The target is a muconolactone isomerase domain-containing protein from Pseudomonadota.

Target sequence: MEFLVRLEFAFPDEETKNAIVAAERDAGNALQEQGVLLRIWRDPGQPANWTLWKAADATEFHTIFSGLPAFPYFRNVRIHPLASHPIDPGHQV

Starting binder sequence: MTKQEKLLKLLEYLIEKDPKNRGKYKLEYKRVKASERAVSFAISFLKVLAIEDGRMDIVEMLEAVENS

Structure prediction before any mutation:
Amino acid sequence: MEFLVRLEFAFPDEETKNAIVAAERDAGNALQEQGVLLRIWRDPGQPANWTLWKAADATEFHTIFSGLPAFPYFRNVRIHPLASHPIDPGHQV
Amino acid sequence: MTKQEKLLKLLEYLIEKDPKNRGKYKLEYKRVKASERAVSFAISFLKVLAIEDGRMDIVEMLEAVENS
């Protein structure tokens, strides 16, 4: 199952941001290697990312997403579950 | 009531009325109780869980809180 997620983030200060961003980058790279984090884009001009995830179900996604180092600083999270479409039946990421 | 307070009340109800997902409701209750910033993730995740379960009644309750 795929999950399209828009999230905003707000860090309390630069020291916290710098400490968390490095760990978040490492976690994100590991999840990309596992085929779990499929795509990530900046939302231009906003402290926000669009992300595409693969997990077996909502429970697995919840465990993975809520375990991210930056998760405590996420705001305005929107999660959209996605199903396959006949036009792209081979795209089951 | 604030959106945070409305969600906490809804979670208390769902813990009793949807015992299948009690653990998840309790986890999100704890997060939402600790911080208002946890509201958006809790609502969005629980809507996805309810959609998976075919519980559109629960989706509607969550949307009512979301839109309040």

All structures and outcomes described here are computed by a model and have not been verified by experiment.

The first variant puts arginine in place of the binder's Phe45, a third-helix residue that rests against the target's Ala58 and His62. It ranks far worse than the starting design, which remains the running best. The model cannot place it reliably on the target, probably because a charged side chain is a poor substitute for a ring in a sheltered spot.

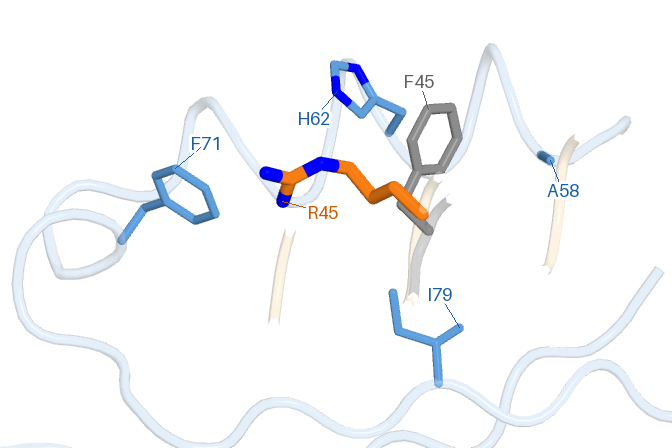
Arginine (orange) in place of Phe45 (gray), with the variant overlaid on the earlier pose near target Ala58, His62, Phe71 and Ile79 (blue). Each close-up shows one of several predicted models, with close polar atoms joined by dashes; the discussion ignores those that don't recur across predictions.

In the binder's second helix, glutamine goes in place of Glu28, which hydrogen-bonds to target His62. This variant ranks better and becomes the running best. Gln28 keeps the bond, although binder Lys24 loses its hydrogen bond to target Thr59 and binder Leu27 eases away from His62. A neutral amide of the same length may suit the histidine better, but the contacts alone do not explain the gain.

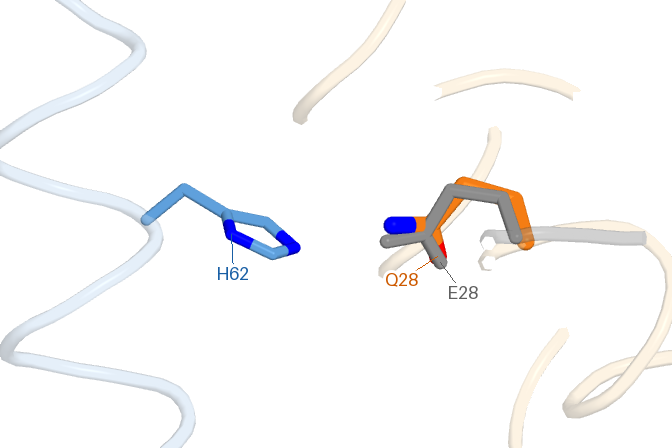
Glutamine in place of Glu28, beside target His62.

Next comes glutamine in place of binder Glu52, a third-helix residue that lies against target Asp57 and Ala58 and hydrogen-bonds to the Ala58 backbone. The variant is inferior by the score and is set aside. Gln52 retains the bond but loses the packing, while binder Arg37 gains contact with target Arg75. The carboxylate may simply seat better at the start of the target helix, where backbone NH groups favor a negative charge.

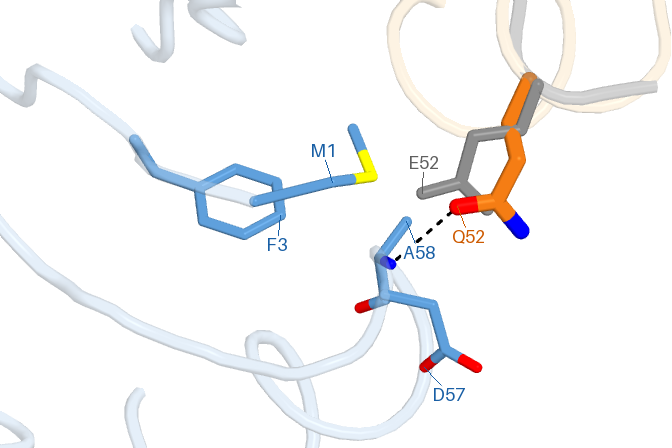
Glutamine in place of Glu52, near target Met1, Phe3, Asp57 and Ala58.

A combined variant has isoleucine in place of Leu27, leucine in place of Arg31, lysine in place of Arg37 and leucine in place of Phe45. Binder Arg31, in the second helix, hydrogen-bonds to target His62 and leans on Phe71, and Phe45 covers target Ala58 and His62. Leu27 only grazes His62, and Arg37 the target's Ala10 and Pro72 to Arg75. The variant is predicted to bind far worse, and no dependable complex emerges. Losing both the guanidinium at 31 and the ring at 45 is a plausible cause, though the swaps cannot be separated.

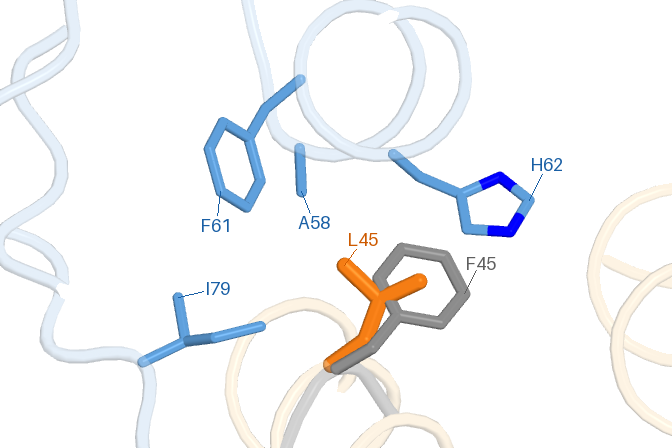
Leucine in place of Phe45, near target Ala58, Phe61, His62 and Ile79.

Another variant carries arginine in place of Lys24, glutamate in place of Arg31, tyrosine in place of Phe41 and arginine in place of Glu52. Binder Phe41, in the third helix, nestles among target His62, Phe65, Phe71, Val77 and Ile79, while Lys24, Arg31 and Glu52 reach target Thr59, His62 and Ala58, respectively. It ranks far worse, with its placement uncertain. A hydroxyl in the largely nonpolar pocket could be responsible, as could either charge reversal.

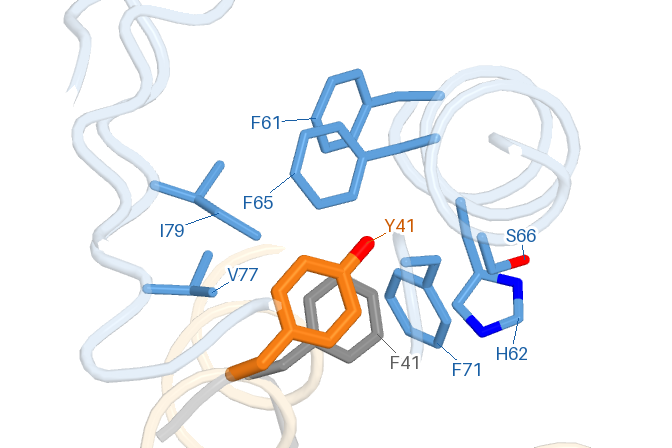
Tyrosine in place of Phe41, overlaid on the earlier pose among target His62, Phe65, Phe71, Val77 and Ile79.

The following variant has valine in place of Ser40, alanine in place of Phe45, aspartate in place of Glu52 and methionine in place of Glu66. Binder Ser40, in the third helix, hydrogen-bonds to the backbone of target Asn76 and Val77. Phe45 and Glu52 flank target Ala58, and Glu66, in the fourth helix, brushes target Arg78. By the score, the result is far inferior.

The binder shifts: Val40 meets target Val77 and Ile79, Met66 meets Arg78, Ala45 hardly reaches the target and Asp52 disengages. Binder Gln28 and Arg31 lose their bonds to target His62. New links, including a salt bridge from binder Glu63 to target Arg78, apparently do not compensate.

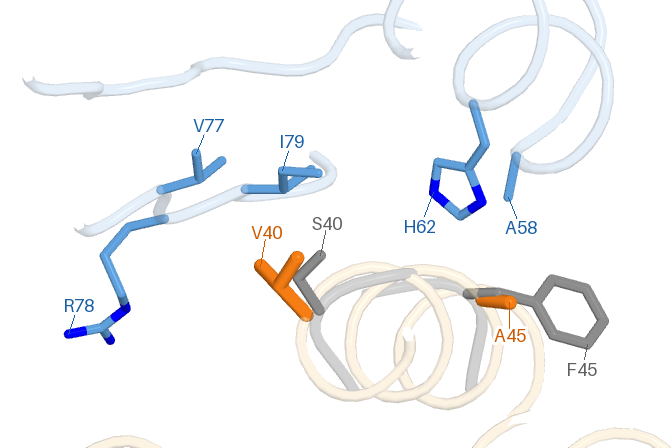
Valine in place of Ser40 and alanine in place of Phe45, with the old binder overlaid on the new pose near target Ala58, His62, Val77 and Ile79.

Histidine in place of Gln28 is then combined with lysine in place of Arg31, histidine in place of Arg37 and glutamate in place of Met56. Binder Gln28 and Arg31 both bond to target His62, Arg37 skims the region around target Arg75, and Met56 makes no lasting contact. The variant ranks about level with the running best and is not adopted. His28 keeps the bond to His62, and His37 lies against Arg75 and hydrogen-bonds to it, while Lys31 and Glu56 stay clear of the target. The gain at 37 may offset the loss at 31.

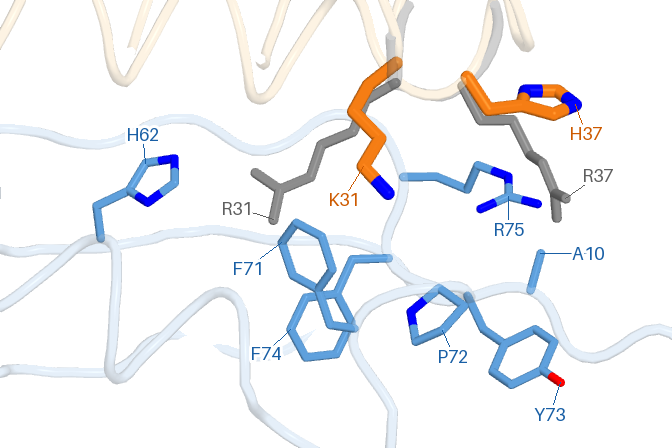
Histidine in place of Arg37 and lysine in place of Arg31, near target His62, Phe71, Pro72 and Arg75.

Glutamine is tried in place of binder Lys24, a second-helix residue resting on target Thr59. The variant is predicted to bind better and takes over as the running best. Gln24 lies against target His62 and hydrogen-bonds to it, so the gain probably comes from an uncharged side chain adding contact with this already well-surrounded histidine.

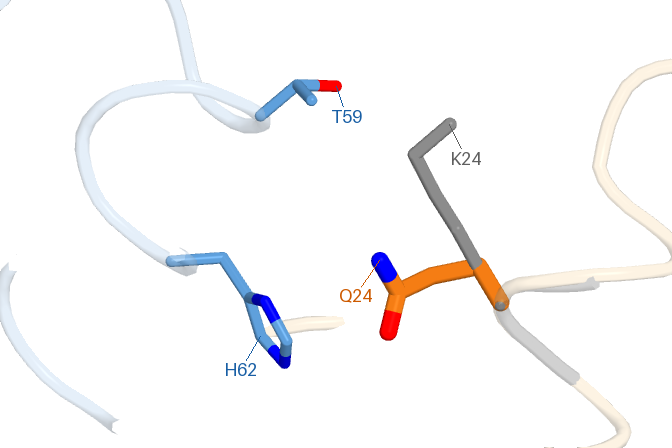
Glutamine in place of Lys24, near target Thr59 and His62.

Isoleucine then goes in place of binder Arg37, which in the running best hydrogen-bonds to the backbone of target Pro72 and lies against Arg75 despite their like charges. This ranks far worse, and the model finds no convincing arrangement. A branched, nonpolar side chain probably suits this polar loop edge poorly.

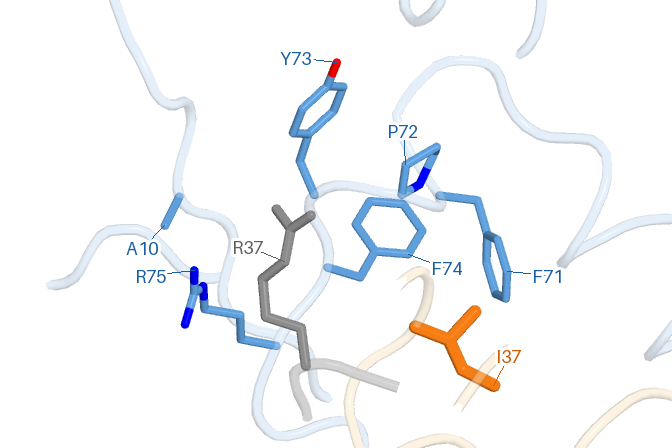
Isoleucine in place of Arg37, overlaid on the earlier pose near target Pro72, Tyr73, Phe74 and Arg75.

The next swap is glycine in place of binder Ser44, a third-helix residue that touches target Ile79 and hydrogen-bonds to its backbone. The variant is far inferior by the score. Gly44 scarcely meets Ile79, binder Val48 slips from that residue toward target Ala58, and binder Gln24 lets go of His62. The hydroxyl probably anchors the helix to the target strand, and glycine may also loosen the helix itself.

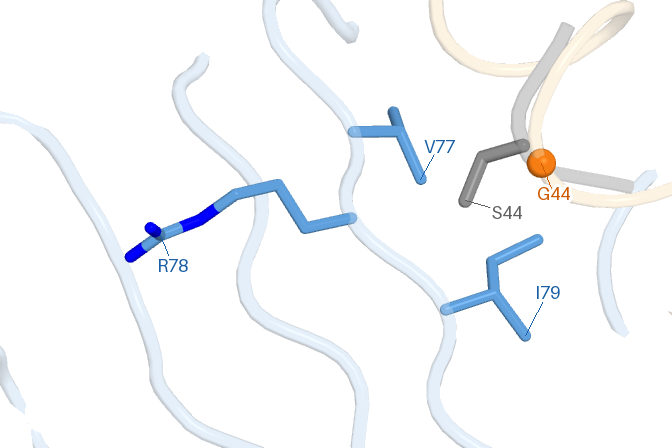
Glycine in place of Ser44, beside target Val77, Arg78 and Ile79.

With tyrosine in place of binder Arg31, the side chain that bonds to target His62 and leans on Phe71 becomes aromatic. Predicted binding is far worse, and the binder has no well-defined position. A rigid ring may be unable to follow arginine's path between these residues.

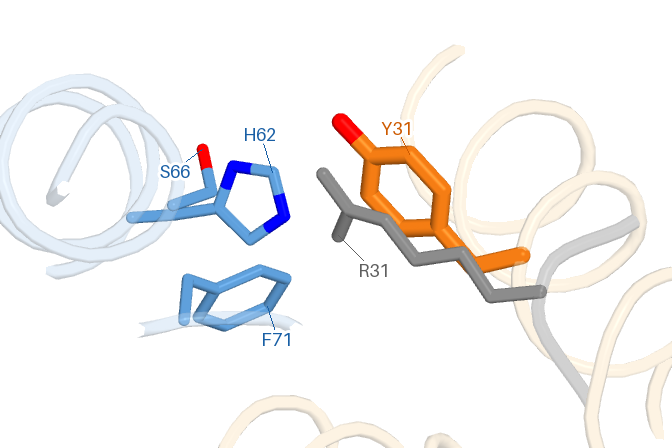
Tyrosine in place of Arg31, near target His62, Ser66 and Phe71.

Serine is placed next, in place of binder Gln28, a hydrogen-bond partner of target His62. The variant ranks far worse. Ser28 makes no lasting contact, and binder Gln24 also loses its hold on His62. Serine is probably too short for a gap that glutamate, glutamine and histidine all span.

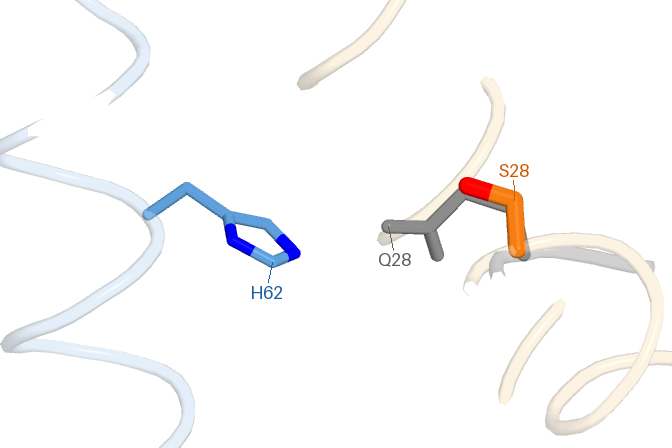
Serine in place of Gln28, beside target His62.

A further variant has histidine in place of Arg31, glutamine in place of Glu36, methionine in place of Phe41 and tryptophan in place of Val48. Binder Arg31 and Phe41 both meet target His62 and Phe71, Glu36 is free of the target, and Val48, in the third helix, sits against target Phe3, Ile79 and Pro81. It is predicted to bind far worse, and its docking is unresolved. Crowding by tryptophan, poorer filling of the pocket by methionine or histidine's shorter reach could each contribute.

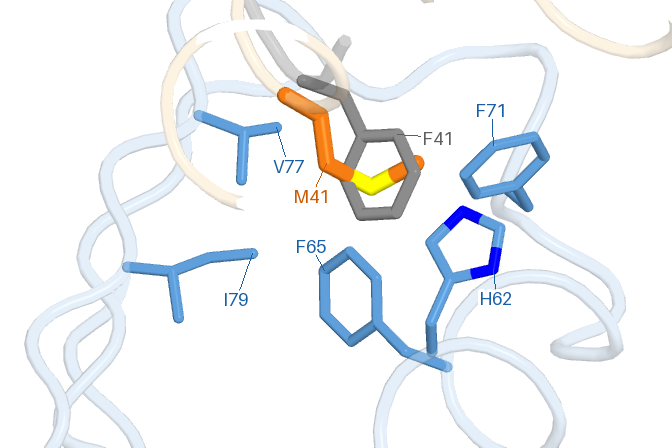
Methionine in place of Phe41, among target His62, Phe65, Phe71, Val77 and Ile79.

Arginine in place of Gln24 is tested alongside glutamine in place of Phe45, methionine in place of Leu49 and aspartate in place of Glu52. Binder Gln24 and Phe45 contact target His62, Leu49 lightly touches target Ala58 and Thr59, and Glu52 bonds to the Ala58 backbone. The combination is far inferior by the score and yields no trustworthy complex. A polar residue at 45 is one suspect, given the result with arginine there, but no swap is isolated.

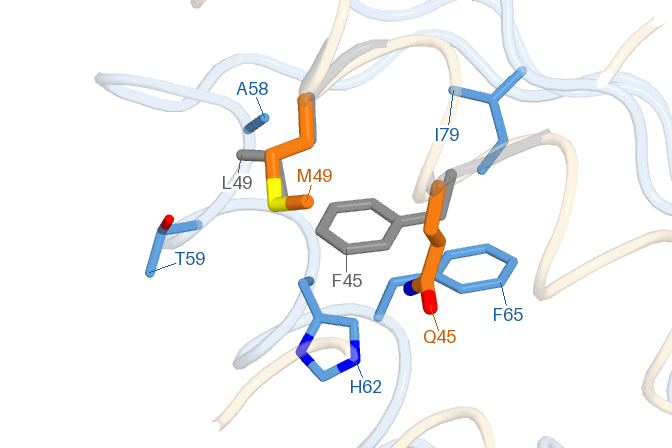
Glutamine in place of Phe45 and methionine in place of Leu49, overlaid on the earlier pose near target Ala58, Thr59 and His62.

Aspartate goes in place of binder Ser40, whose hydroxyl bonds to the backbone of target Asn76 and Val77. This variant ranks far worse. Asp40 only brushes those residues, and binder Gln24 parts from target His62. Unlike a hydroxyl, a carboxylate cannot donate a hydrogen bond, which probably matters so close to backbone carbonyls.

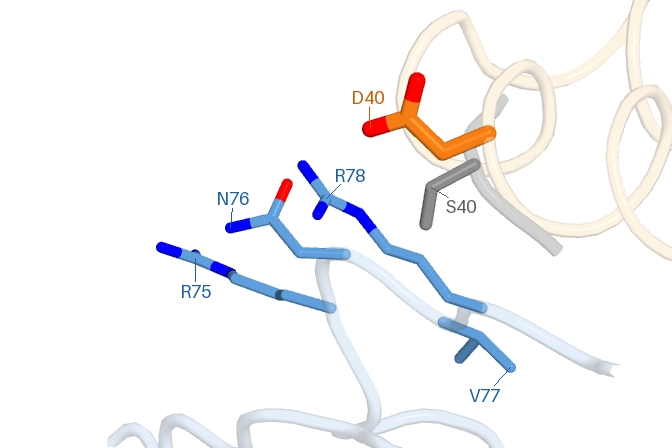
Aspartate in place of Ser40, near target Arg75, Asn76, Val77 and Arg78.

Another single swap puts methionine in place of binder Arg31, the neighbor of target His62 and Phe71. The variant is predicted to bind far worse, and the model cannot settle where it sits. Methionine is long and flexible but lacks a charged, hydrogen-bonding tip, so length alone seems insufficient here.

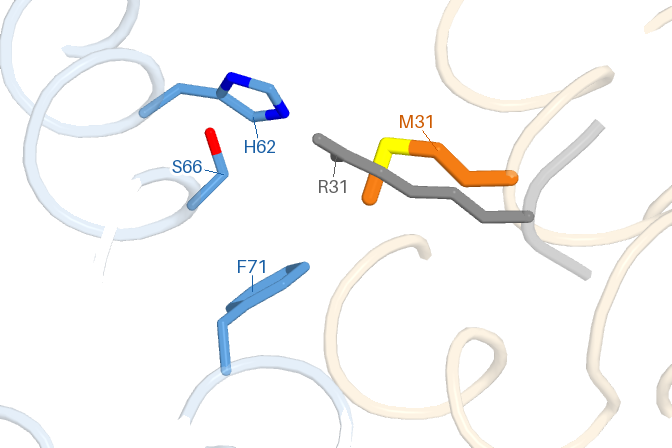
Methionine in place of Arg31, near target His62, Ser66 and Phe71.

The next variant has leucine in place of Gln24, asparagine in place of Ser35, asparagine in place of Arg37 and arginine in place of Ile51. Binder Gln24 bonds to target His62, and Arg37 meets target Pro72 and Arg75. Neither Ser35, in a loop, nor Ile51, in the third helix, has a steady partner. The variant is superior by the score and becomes the running best, with all its swaps retained.

Leu24 lies against His62 without a hydrogen bond, Asn35 grazes Pro72, Asn37 rests on Arg75 and Arg51 stays off the target. Binder Arg31 gains a bond to target Ser66, while binder Val48 loses target Phe3. Relief of the repulsion from Arg75 may help, but no single swap can be credited.

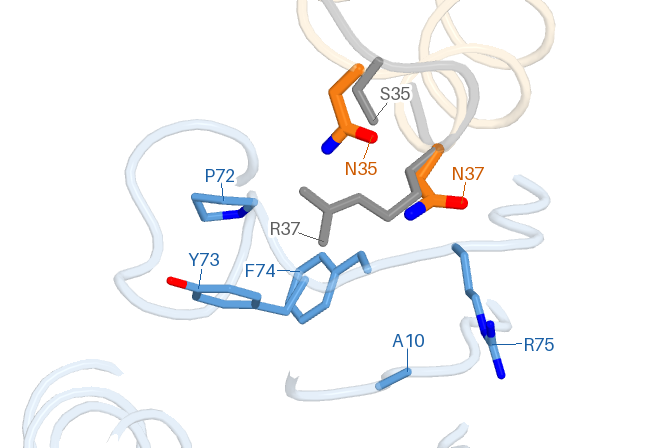
Asparagine in place of both Arg37 and Ser35, near target Pro72, Tyr73, Phe74 and Arg75.

Phenylalanine in place of Leu27 comes with valine in place of Gln28, threonine in place of Arg31 and aspartate in place of Glu52. Binder Leu27 skims target His62, Gln28 and Arg31 bond to it, Arg31 also reaches target Ser66 and Phe71, and Glu52 holds the Ala58 backbone. The variant ranks far worse and cannot be positioned with confidence. Shortening the side chains at 28, 31 and 52 probably puts their partners out of reach.

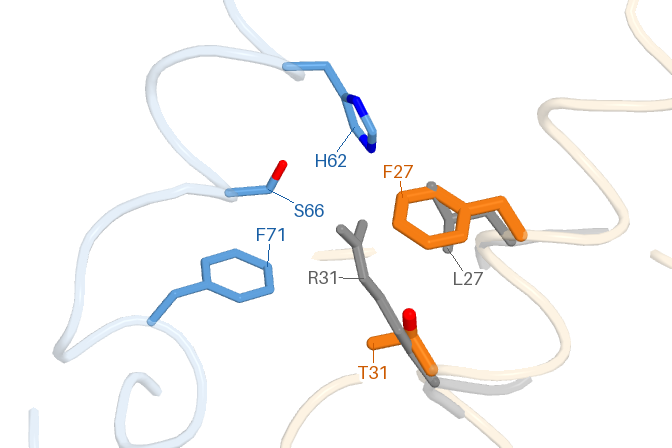
Threonine in place of Arg31 and phenylalanine in place of Leu27, overlaid on the earlier pose near target His62, Ser66 and Phe71.

Asparagine in place of Phe41 is combined with tyrosine in place of Phe45, asparagine in place of Glu52 and arginine in place of Glu66. Binder Phe41 fills the pocket by target Phe65 and Phe71, Phe45 and Glu52 meet target Ala58, and Glu66 brushes target Arg78. Predicted binding is far worse, with no reliable placement. Making both phenylalanine sites more polar is a likely contributor, though the other swaps may share the cost.

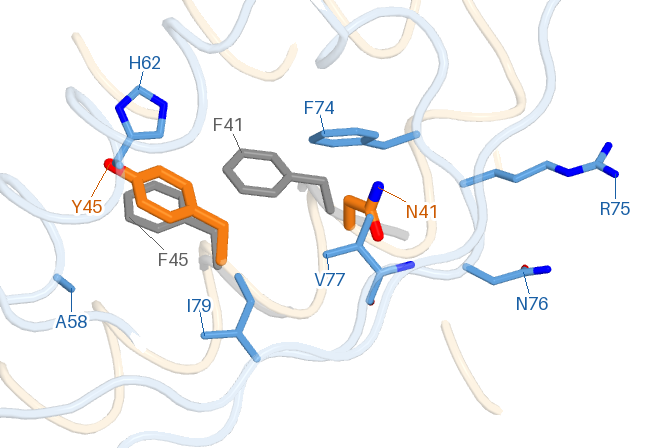
Asparagine in place of Phe41 and tyrosine in place of Phe45, overlaid on the earlier pose near target Ala58, His62, Val77 and Ile79.

The best design overall carries Leu24, Gln28, Asn35, Asn37 and Arg51. It ranks far better than the starting binder, and its interface is predicted with confidence.

Final binder sequence: MTKQEKLLKLLEYLIEKDPKNRGLYKLQYKRVKANENAVSFAISFLKVLAREDGRMDIVEMLEAVENS

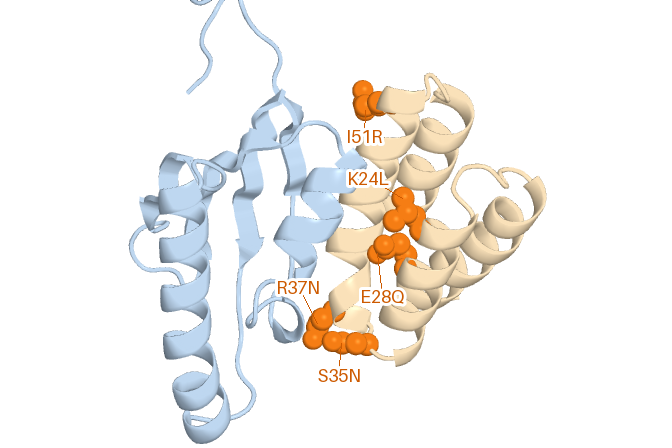
The whole final complex, with the target in pale blue, the binder in pale orange and side chains that differ from the start as orange spheres.

Against this target, the predictions favor a nonpolar center, with binder Phe41 in the pocket formed by target His62, Phe65, Phe71, Val77 and Ile79, Phe45 over Ala58 and His62, and Val48 against Ile79 and Pro81. Every variant altering these positions ranks far worse, though only Phe45 is changed alone. Beside them, the small hydroxyls of binder Ser40 and Ser44 hold the target backbone at Asn76, Val77 and Ile79, and glutamate is preferred to glutamine at 52, by the Ala58 backbone.

Around target His62, the predictions favor an uncharged glutamine or leucine at binder position 24, a polar side chain with glutamine's reach at 28, and arginine at 31, where lysine is tolerated only in one combination. Near target Arg75, asparagine or histidine fits position 37, each judged alongside other swaps. They disfavor arginine at 45, aspartate at 40, glycine at 44, serine at 28, isoleucine at 37, and tyrosine or methionine at 31.